# Mutating a minibinder against an SKP1-like protein

The target is an SKP1-like protein from Pentapetalae: MSTKIIELKSNDGETFKVEEKVAIQSQTIAHMVEDDCANSEIPLPNVTGKILSLVIEYCKKHNVDEANPISAEELKKWDEKFLEIDQPTLFELILGANYLNIKSLLDLTCQTVADMITGKTLDEIRAHFNIENDFTPEEEEEIRRENQWAFE

The starting binder has 81 residues: QKKKRKNFKFFFFKKFEKEVKKVEKETENEEEKEELKELGHLYQLIALWIYSSKNQPELAEIFFDYFSSKVRKFIKKIRKR

The predicted pose of the binder on its target:
Amino acid sequence: MSTKIIELKSNDGETFKVEEKVAIQSQTIAHMVEDDCANSEIPLPNVTGKILSLVIEYCKKHNVDEANPISAEELKKWDEKFLEIDQPTLFELILGANYLNIKSLLDLTCQTVADMITGKTLDEIRAHFNIENDFTPEEEEEIRRENQWAFE
Amino acid sequence: QKKKRKNFKFFFFKKFEKEVKKVEKETENEEEKEELKELGHLYQLIALWIYSSKNQPELAEIFFDYFSSKVRKFIKKIRKR
Repeated sequence: MSTKIIELKSNDGETFKVEEKVAIQSQTIAHMVEDDCANSEIPLPNVTGKILSLVIEYCKKHNVDEANPISAEELKKWDEKFLEIDQPTLFELILGANYLNIKSLLDLTCQTVADMITGKTLDEIRAHFNIENDFTPEEEEEIRRENQWAFE
Repeated sequence: QKKKRKNFKFFFFKKFEKEVKKVEKETENEEEKEELKELGHLYQLIALWIYSSKNQPELAEIFFDYFSSKVRKFIKKIRKR
């Protein structure tokens, strides 16, 4: 019938007005709409306004029932540009996509991380993601010895 | 408790590593051998990163599920031959 607007509220108080067809790309939000929770603001306690704005941007771009002819190649280039974000934001977006249950975004962001670590050493990965090395020298040597085929 | 989780995930990855090495020894196709090495390396890097990611266990679980799914699919492909 008419276009319905869903009002979302992030955990830090920011509100967003989004078309229902865009918002229900999130299975989490779709279930809330089905349960008649959409009559007022839908609070999203696990997503900041920063991350929610990125999710909404992704969902708007991926809403393909428009008369706009976007090729798969064009959409792929958009996704690549969209994910030119800093590492802390990328990790927050992964958590947001998981909480909101948006499988295409979750797969896309996880693959971006996988691409980042391909060909890197353990020390490079730890430095890149600011991950503490809590292995003892003995544990590191054991891991290297048991996985020698991967380090050649 | 943390030590127990660390050992559980490490043993899980070692189980998949065993399966990869078993398939690698059985195949004579050099392209498949190289793919297996790349998947094993990626799997190991992800496992060590997850194992070391003390402050983001939910994120580590998401990555573990995603990457092990890709490795598992590859192993099934090789075993069908």

All structures and binding effects here come from computation, not measurement.

## K21->F, L45->F and Y51->M

How should this binder mutant rank against its parent, the best design so far?

Above it in predicted binding, so it becomes the parent. In helix 2, L45 only grazes the target's I117, whereas F45 packs against V113, I117, F129 and I131, plausibly filling a hydrophobic hollow. M51 keeps the target's F135 and adds I143. F21, in helix 1, loses the lysine's contact with the target's W149. The pose also shifts, so no single mutation can take the credit.

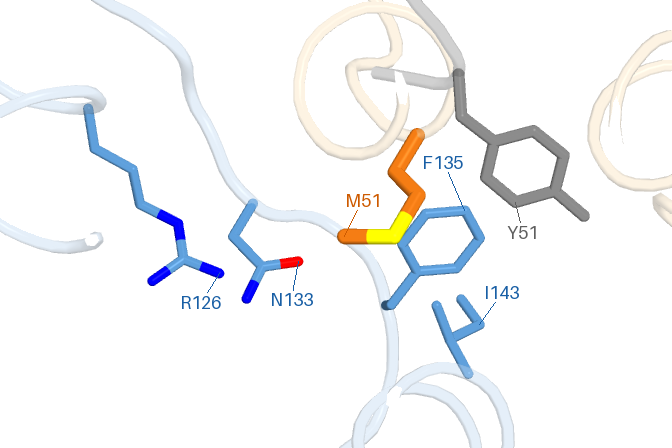
Y51->M is shown near the target's R126, N133, F135 and I143, with the old side chain gray, the new one orange and target residues blue. Throughout, dashed lines are the polar contacts of just the one model drawn; the text goes by what most predictions agree on, which may be fewer bonds.

## K6->R, K14->M and K37->D

Do these mutations tend to improve or spoil binding?

They seem to do neither in the prediction, and the parent stays. R6, in helix 1, trades a salt bridge with the target's E139 for packing on F135. Positions 14 and 37 make no lasting contact before or after.

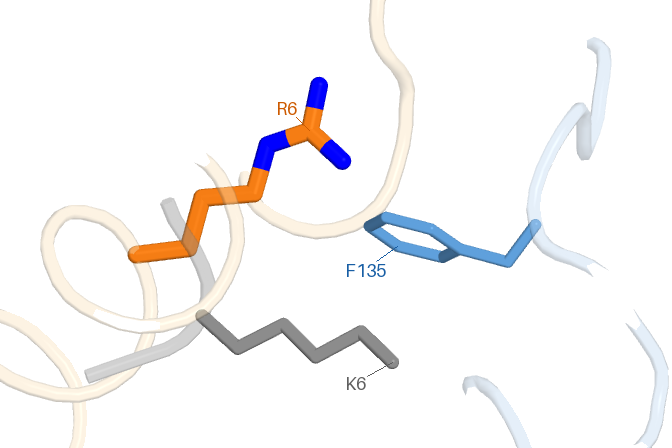
K6->R is shown beside the target's F135, with the old binder laid onto the new pose.

## F45->Y, M51->Y and Y66->S

Could these mutations cost the binder some of its grip?

Yes, the predicted grip loosens greatly, and no reliable pose emerges. Y45 would bring a hydroxyl into a hydrophobic patch. Serine is too small to replace Y66 of helix 3, which lies against the target's D107, C110 and Q111 and hydrogen-bonds to Q111. Either could matter, as could the return to Y51.

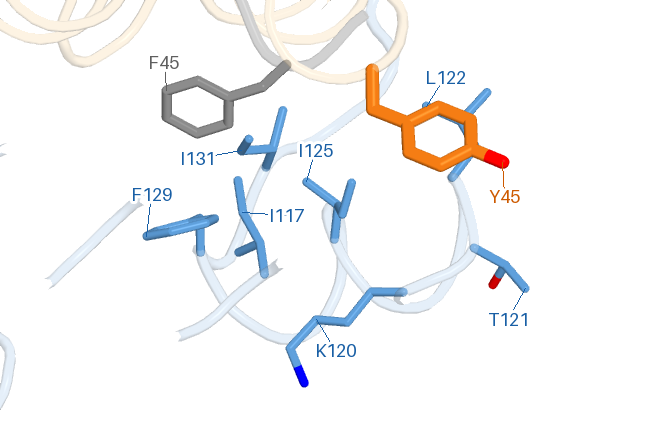
F45->Y is shown among the target's I117, L122, I125, F129 and I131.

## F21->K and L59->I

Is this mutant better, worse or tied?

Better, as predicted, and both mutations are kept. The restored K21 just brushes the target's W149, while I59 in helix 3 meets the same F91, I94 and L95 as leucine. Elsewhere, the binder's H41 gains the target's I117 and F45 gains F91, though R5 loses a salt bridge to D134. The benefit may come from subtly adjusted packing.

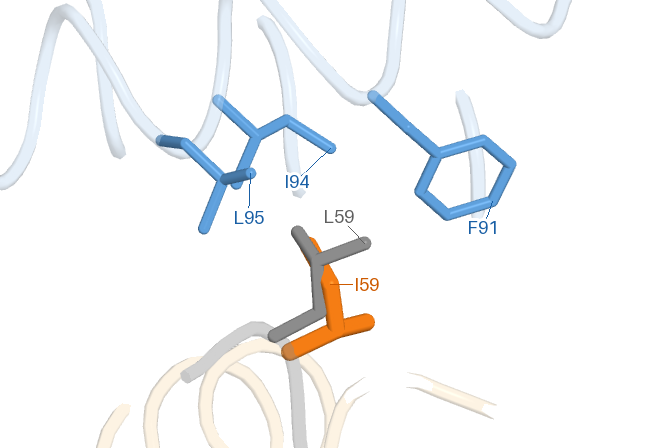
L59->I is shown with the target's F91, I94 and L95.

## E32->D, Q44->M and M51->Y

Where should this mutant stand against the parent?

About level in predicted binding, so it is not adopted. M44, in helix 2, gives up a hydrogen bond to the backbone of the target's A150 but gains packing on I143 and N147. Y51 holds the target's F135 while losing E140 and I143. These changes may cancel; position 32 stays clear of the target.

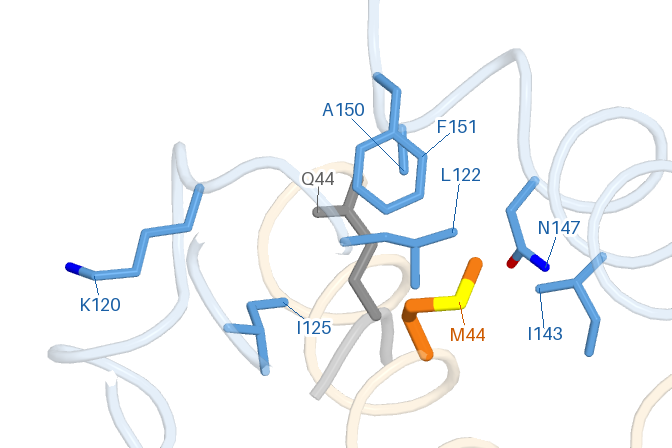
Q44->M is shown with the target's L122, I143, N147, A150 and F151.

## K6->M and L39->I

Would this pair help binding or harm it?

Apparently neither, by the prediction, and the parent remains. M6 packs on the target's F135 and I143 as lysine does, but cannot form the salt bridge to E142, which suggests that bridge is dispensable. I39 loses a faint contact with the target's W149.

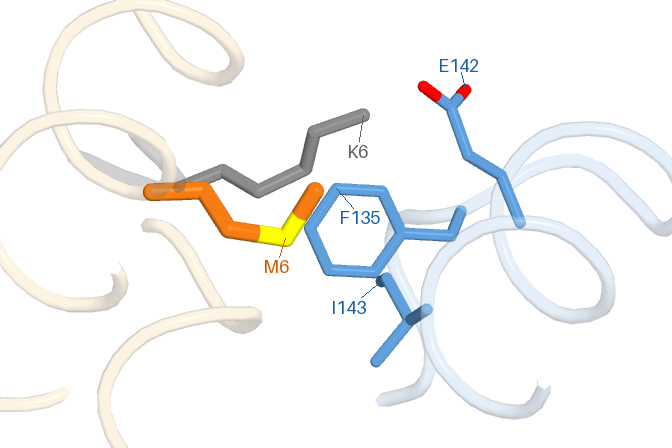
K6->M is shown near the target's F135, E142 and I143.

## K14->R, G40->D and I62->L

Might these mutations weaken the binder's hold?

Yes, the predicted hold is far weaker, with no trustworthy pose. G40, in helix 2, sits close to the target's W149 and A150, where a charged aspartate may not fit. Leucine could disturb I62's packing on the target's I94, N98 and L106. K14 only skims the target's E146, but the culprit remains unknown.

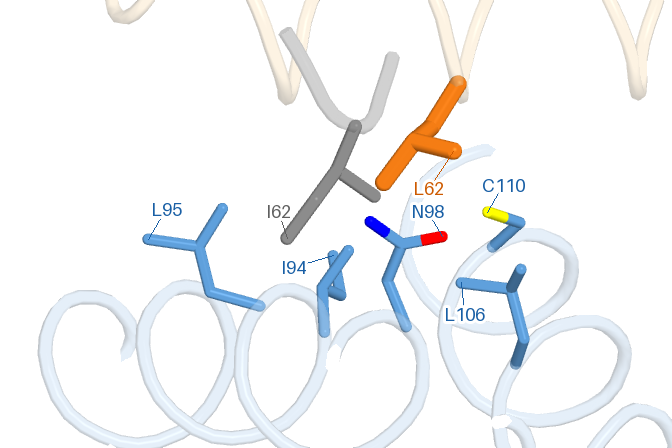
I62->L is shown among the target's I94, L95, N98, L106 and C110.

## V20->L, S53->K and V71->S

Which tag suits this mutant: better, worse or tie?

Better in predicted binding, making it the new parent. L20 keeps the target's W149 with a larger hydrophobic side chain, and the binder's L36 now joins it there. In the loop after helix 2, K53 retains a backbone hydrogen bond to the target's D134 and replaces serine's side-chain bond with packing. Position 71 makes no steady contact either way. Better coverage of W149 is one possible explanation.

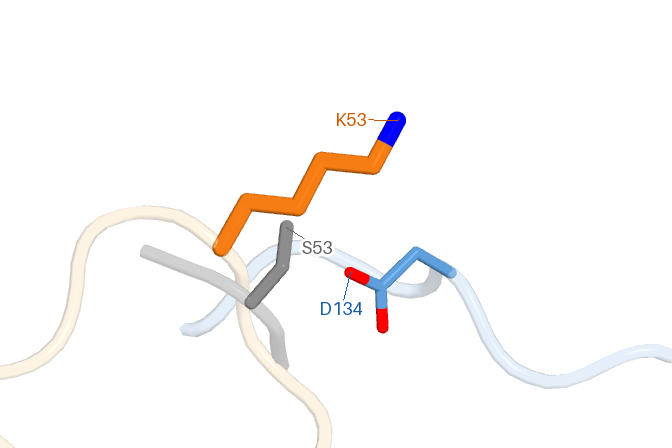
S53->K is shown beside the target's D134.

## E24->S, L48->N and W49->L

How should this combination rank against the parent?

Level with it in predicted binding, so nothing carries forward. In helix 2, L48 packs on the target's L122, I125 and I131; polar N48 keeps I131 but turns to R126, forming a hydrogen bond. L49 gives up tryptophan's packing on the target's F91 and only brushes I131. Position 24 remains at the fringe of the target's W149.

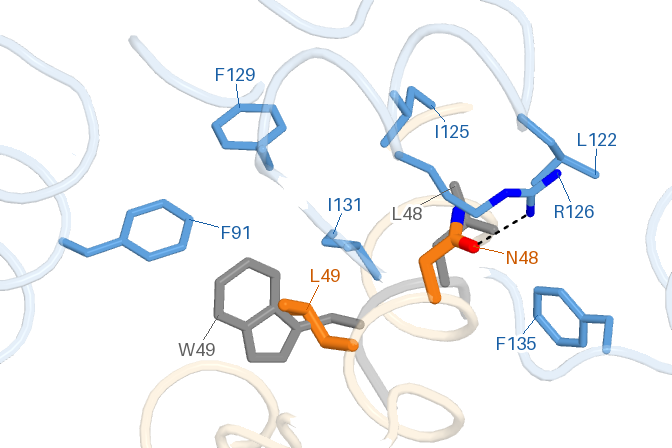
L48->N and W49->L are shown with the target's F91, L122, I125, R126 and I131.

## E24->R, Q56->F and Y66->W

Are these larger side chains likely to improve or spoil binding?

They are predicted to spoil it badly, and are dropped. Yet R24 packs on the target's W149 and bonds to its backbone, F56 reaches F91, and W66 adds A114 while moving its hydrogen bond from Q111 to D107. The binder's E38 loses the target's Q111 and A114, and L36 loses W149, so the added bulk may unsettle neighbouring contacts.

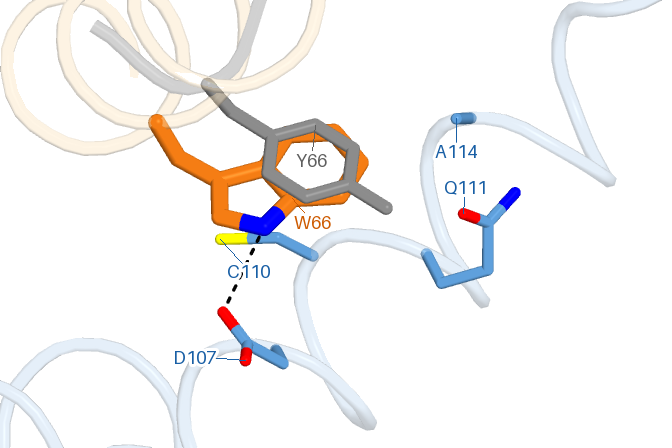
Y66->W is shown with the target's D107, C110, Q111 and A114.

## Q44->M, S52->Q and Y66->A

Could this trio cost the binder its grip?

Yes, the modelled grip loosens sharply, leaving no dependable pose. Alanine removes both the ring and the hydroxyl that Y66 offers the target. Q52 could also crowd the target's loop at I131, E132 and D134. M44 appears in an earlier tie, making it a less likely cause.

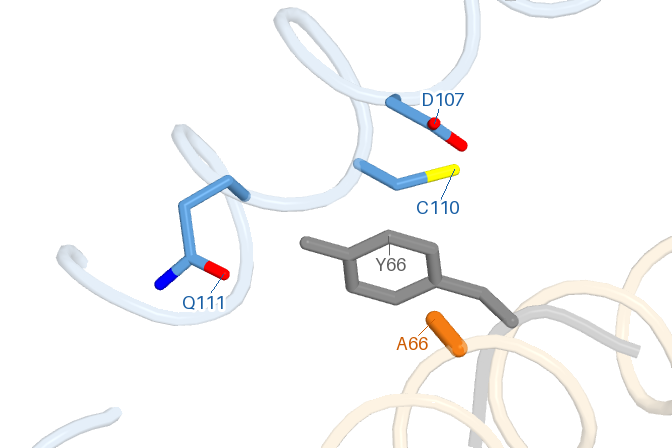
Y66->A is shown by the target's D107, C110 and Q111, with the mutant laid onto the parent's pose.

## K21->M, L36->M and K54->Q

Does this mutant count as better, worse or tied?

Worse in predicted binding, so the parent stands. K21 and L36 both rest on the target's W149, and neither methionine keeps that contact. Neutral Q54, in the binder's loop, forfeits a salt bridge to the target's E132. Either kind of loss could explain the decline.

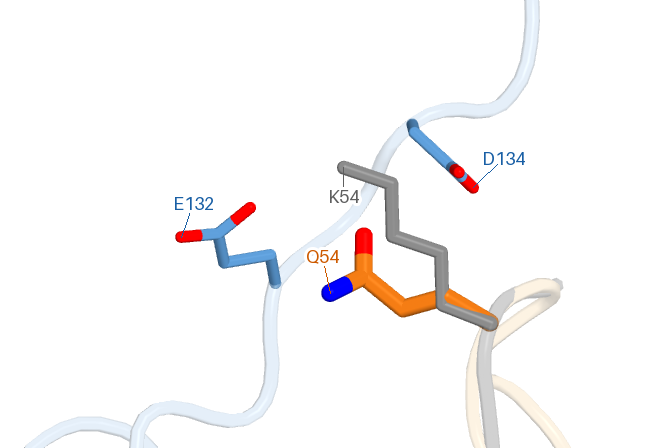
K54->Q is shown near the target's E132 and D134, with the old binder laid onto the new pose.

## E24->S and L48->N

Where should this pair rank relative to the parent?

Far below it in predicted binding. S24 packs on the target's W149, and N48 hydrogen-bonds to R126 but loses I125 and I131. An amide is probably a poor match for these hydrophobic residues. Because the same pair ties when accompanied by W49->L, that mutation appears helpful, at least in this setting.

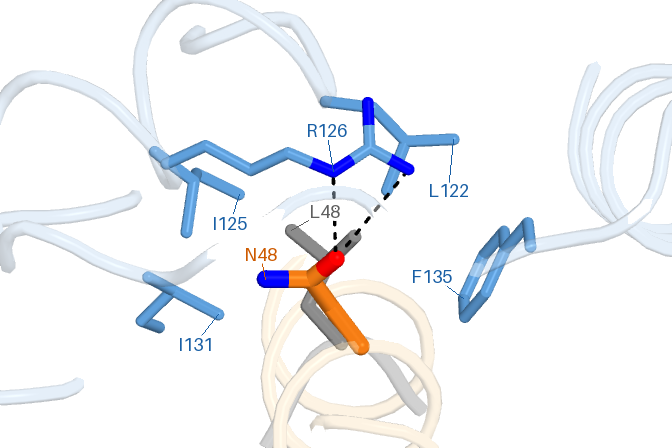
L48->N is shown among the target's L122, I125, R126, I131 and F135.

## E24->S, W49->L and R81->K

Do these mutations tend to strengthen or weaken binding?

They tend to strengthen it in the prediction, and all three enter the parent. L49 makes no lasting contact, S24 only skims the target's W149, and position 81 stays off the interface. However, the retained L48 gains the target's R126, K37 gains F151 and L39 gains W149. Removing the bulky tryptophan may let helix 2 settle more favorably.

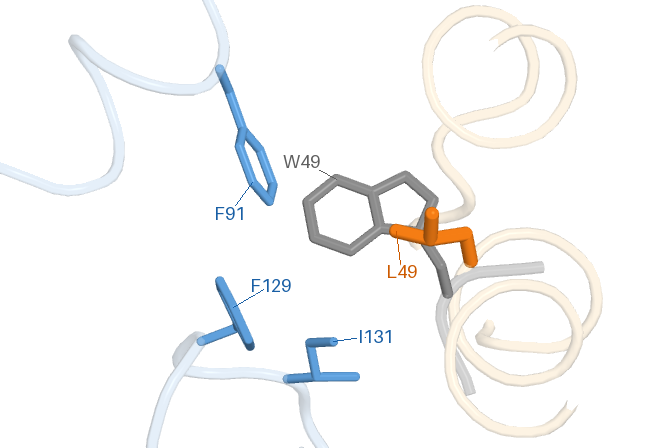
W49->L is shown near the target's F91, F129 and I131.

## F8->E, K25->Y and L48->N

Might the binder lose some of its hold with these mutations?

Yes, its predicted hold loosens, and the parent is kept. Positions 8 and 25 make no steady contact. N48 hydrogen-bonds to the target's R126 and the backbone of L122, but of leucine's broad packing it retains only I125. The new bonds seem not to repay the lost hydrophobic contact, although effects of the other mutations cannot be excluded.

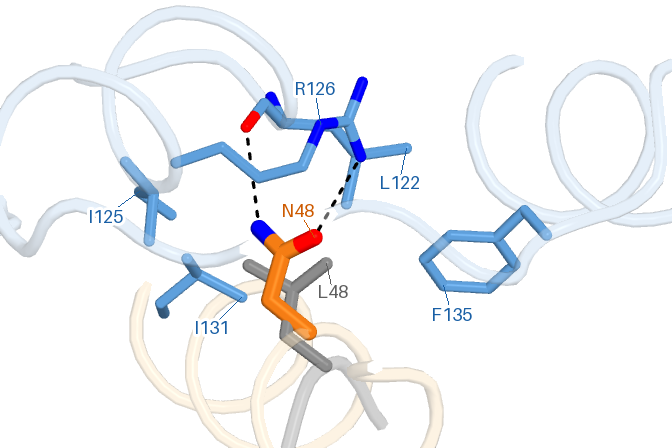
L48->N is shown with the target's L122, I125, R126, I131 and F135.

## L36->A, Q44->M and I46->V

Is the verdict here better, worse or a tie?

A predicted tie, leaving the parent in place. Short A36 hardly reaches the target's W149, while M44 extends glutamine's packing to T121, I143 and F151. One may offset the other. Position 46 has no lasting contact in either form.

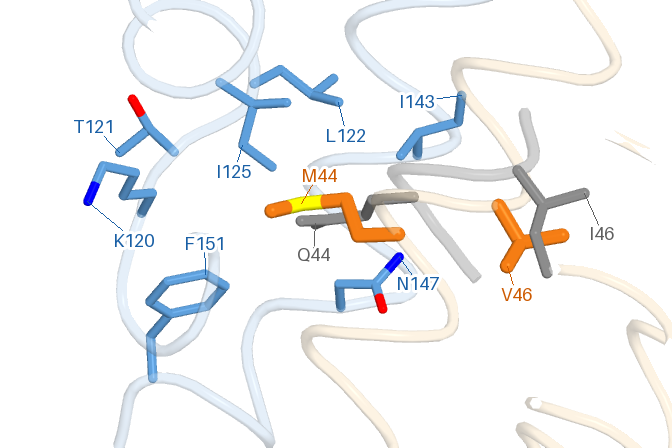
Q44->M and I46->V are shown with the target's T121, L122, I143, N147 and F151.

## F45->N, M51->Q and K70->Q

How should this mutant rank against the parent?

Far below it in predicted binding, with a shifted pose. N45 bonds to the target's backbone at I117 and K120 but abandons F91, V113 and F129. Q51 keeps only the target's F135, and Q70 in helix 3 loses its hydrogen bond to Q111. Placing amides against hydrophobic surfaces probably contributes to the drop.

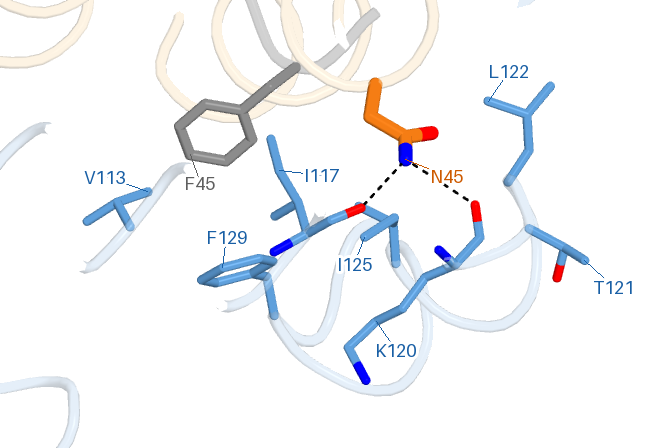
F45->N is shown among the target's V113, I117, K120, I125 and F129.

## L36->A, M51->Y and P57->L

Would these mutations improve binding or spoil it?

They are expected to spoil it severely, and are discarded. A36 again draws back from the target's W149, and Y51 keeps F135 and I143 but loses E139. Position 57, in helix 3, has no steady contact, though replacing proline could alter the backbone. L36->A and M51->Y each appear in ties, and the contacts do not explain a fall this large.

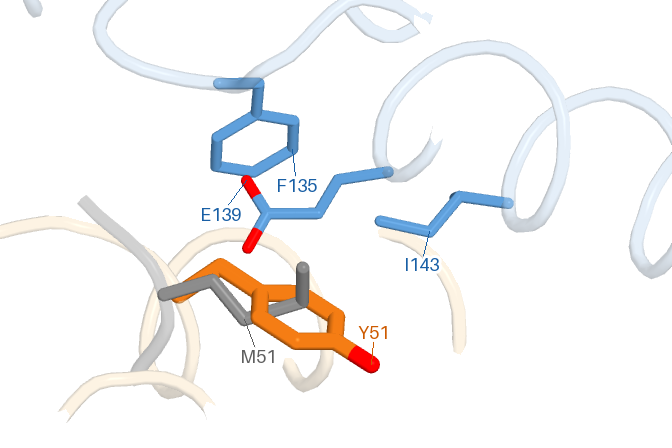
M51->Y is shown with the target's F135, E139 and I143.

## S52->V, K53->Y and Y66->I

Could these mutations loosen the binder's grip?

Yes, the predicted grip is much looser, and no credible pose is found. Isoleucine lacks Y66's flat ring and cannot hydrogen-bond to the target's Q111. V52 and Y53 may also distort the binder loop whose backbone bonds to the target's D134.

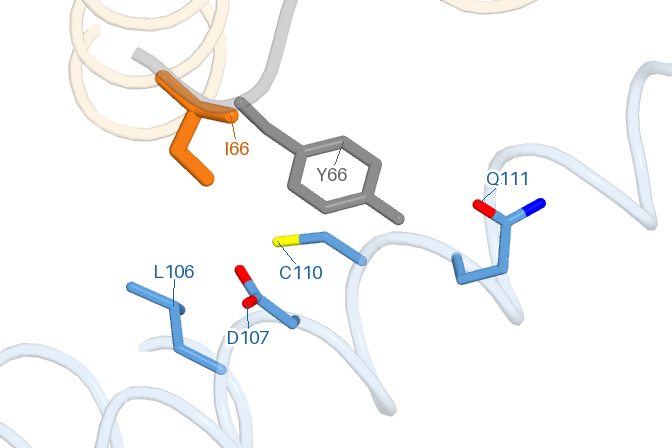
Y66->I is shown with the target's L106, D107, C110 and Q111.

## What the target wants from a binder

The best design overall is the parent formed by E24->S, W49->L and R81->K: QKKKRKNFKFFFFKKFEKELKKVSKETENEEEKEELKELGHLYQFIALLIMSKKNQPEIAEIFFDYFSSKSRKFIKKIRKK

It also carries V20->L, L45->F, Y51->M, S53->K, L59->I and V71->S. Its predicted binding is far better than the starting design's, and its interface is modelled with confidence.

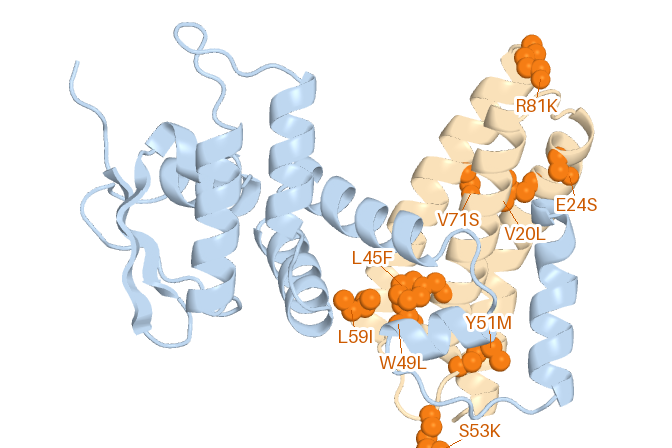
The final complex shows the target in pale blue, the binder in pale orange and side chains that differ from the start as orange spheres.

The predictions favor a hydrophobic face on helix 2: F45 against the target's F91, V113, I117 and F129, L48 against L122, I125 and I131, and M51 against F135 and I143. Leucine appears preferable to tryptophan at binder position 49.

On helix 3, they favor nonpolar I59, I62 and F63 over the target's surface around I94 and L95, with Y66 and K70 hydrogen-bonding to Q111. Every mutant replacing Y66 fares far worse, although each includes other mutations.

At the edges, the favored design surrounds the target's W149 with L20, K21, L36 and L39, keeps small residues at 40 and 52, and bonds to D134 through the backbone of K53. Binder positions 6 and 44 seem more tolerant. The predictions argue against polar replacements at 45 and 48, even those that add hydrogen bonds, and against adding bulk merely to gain contacts.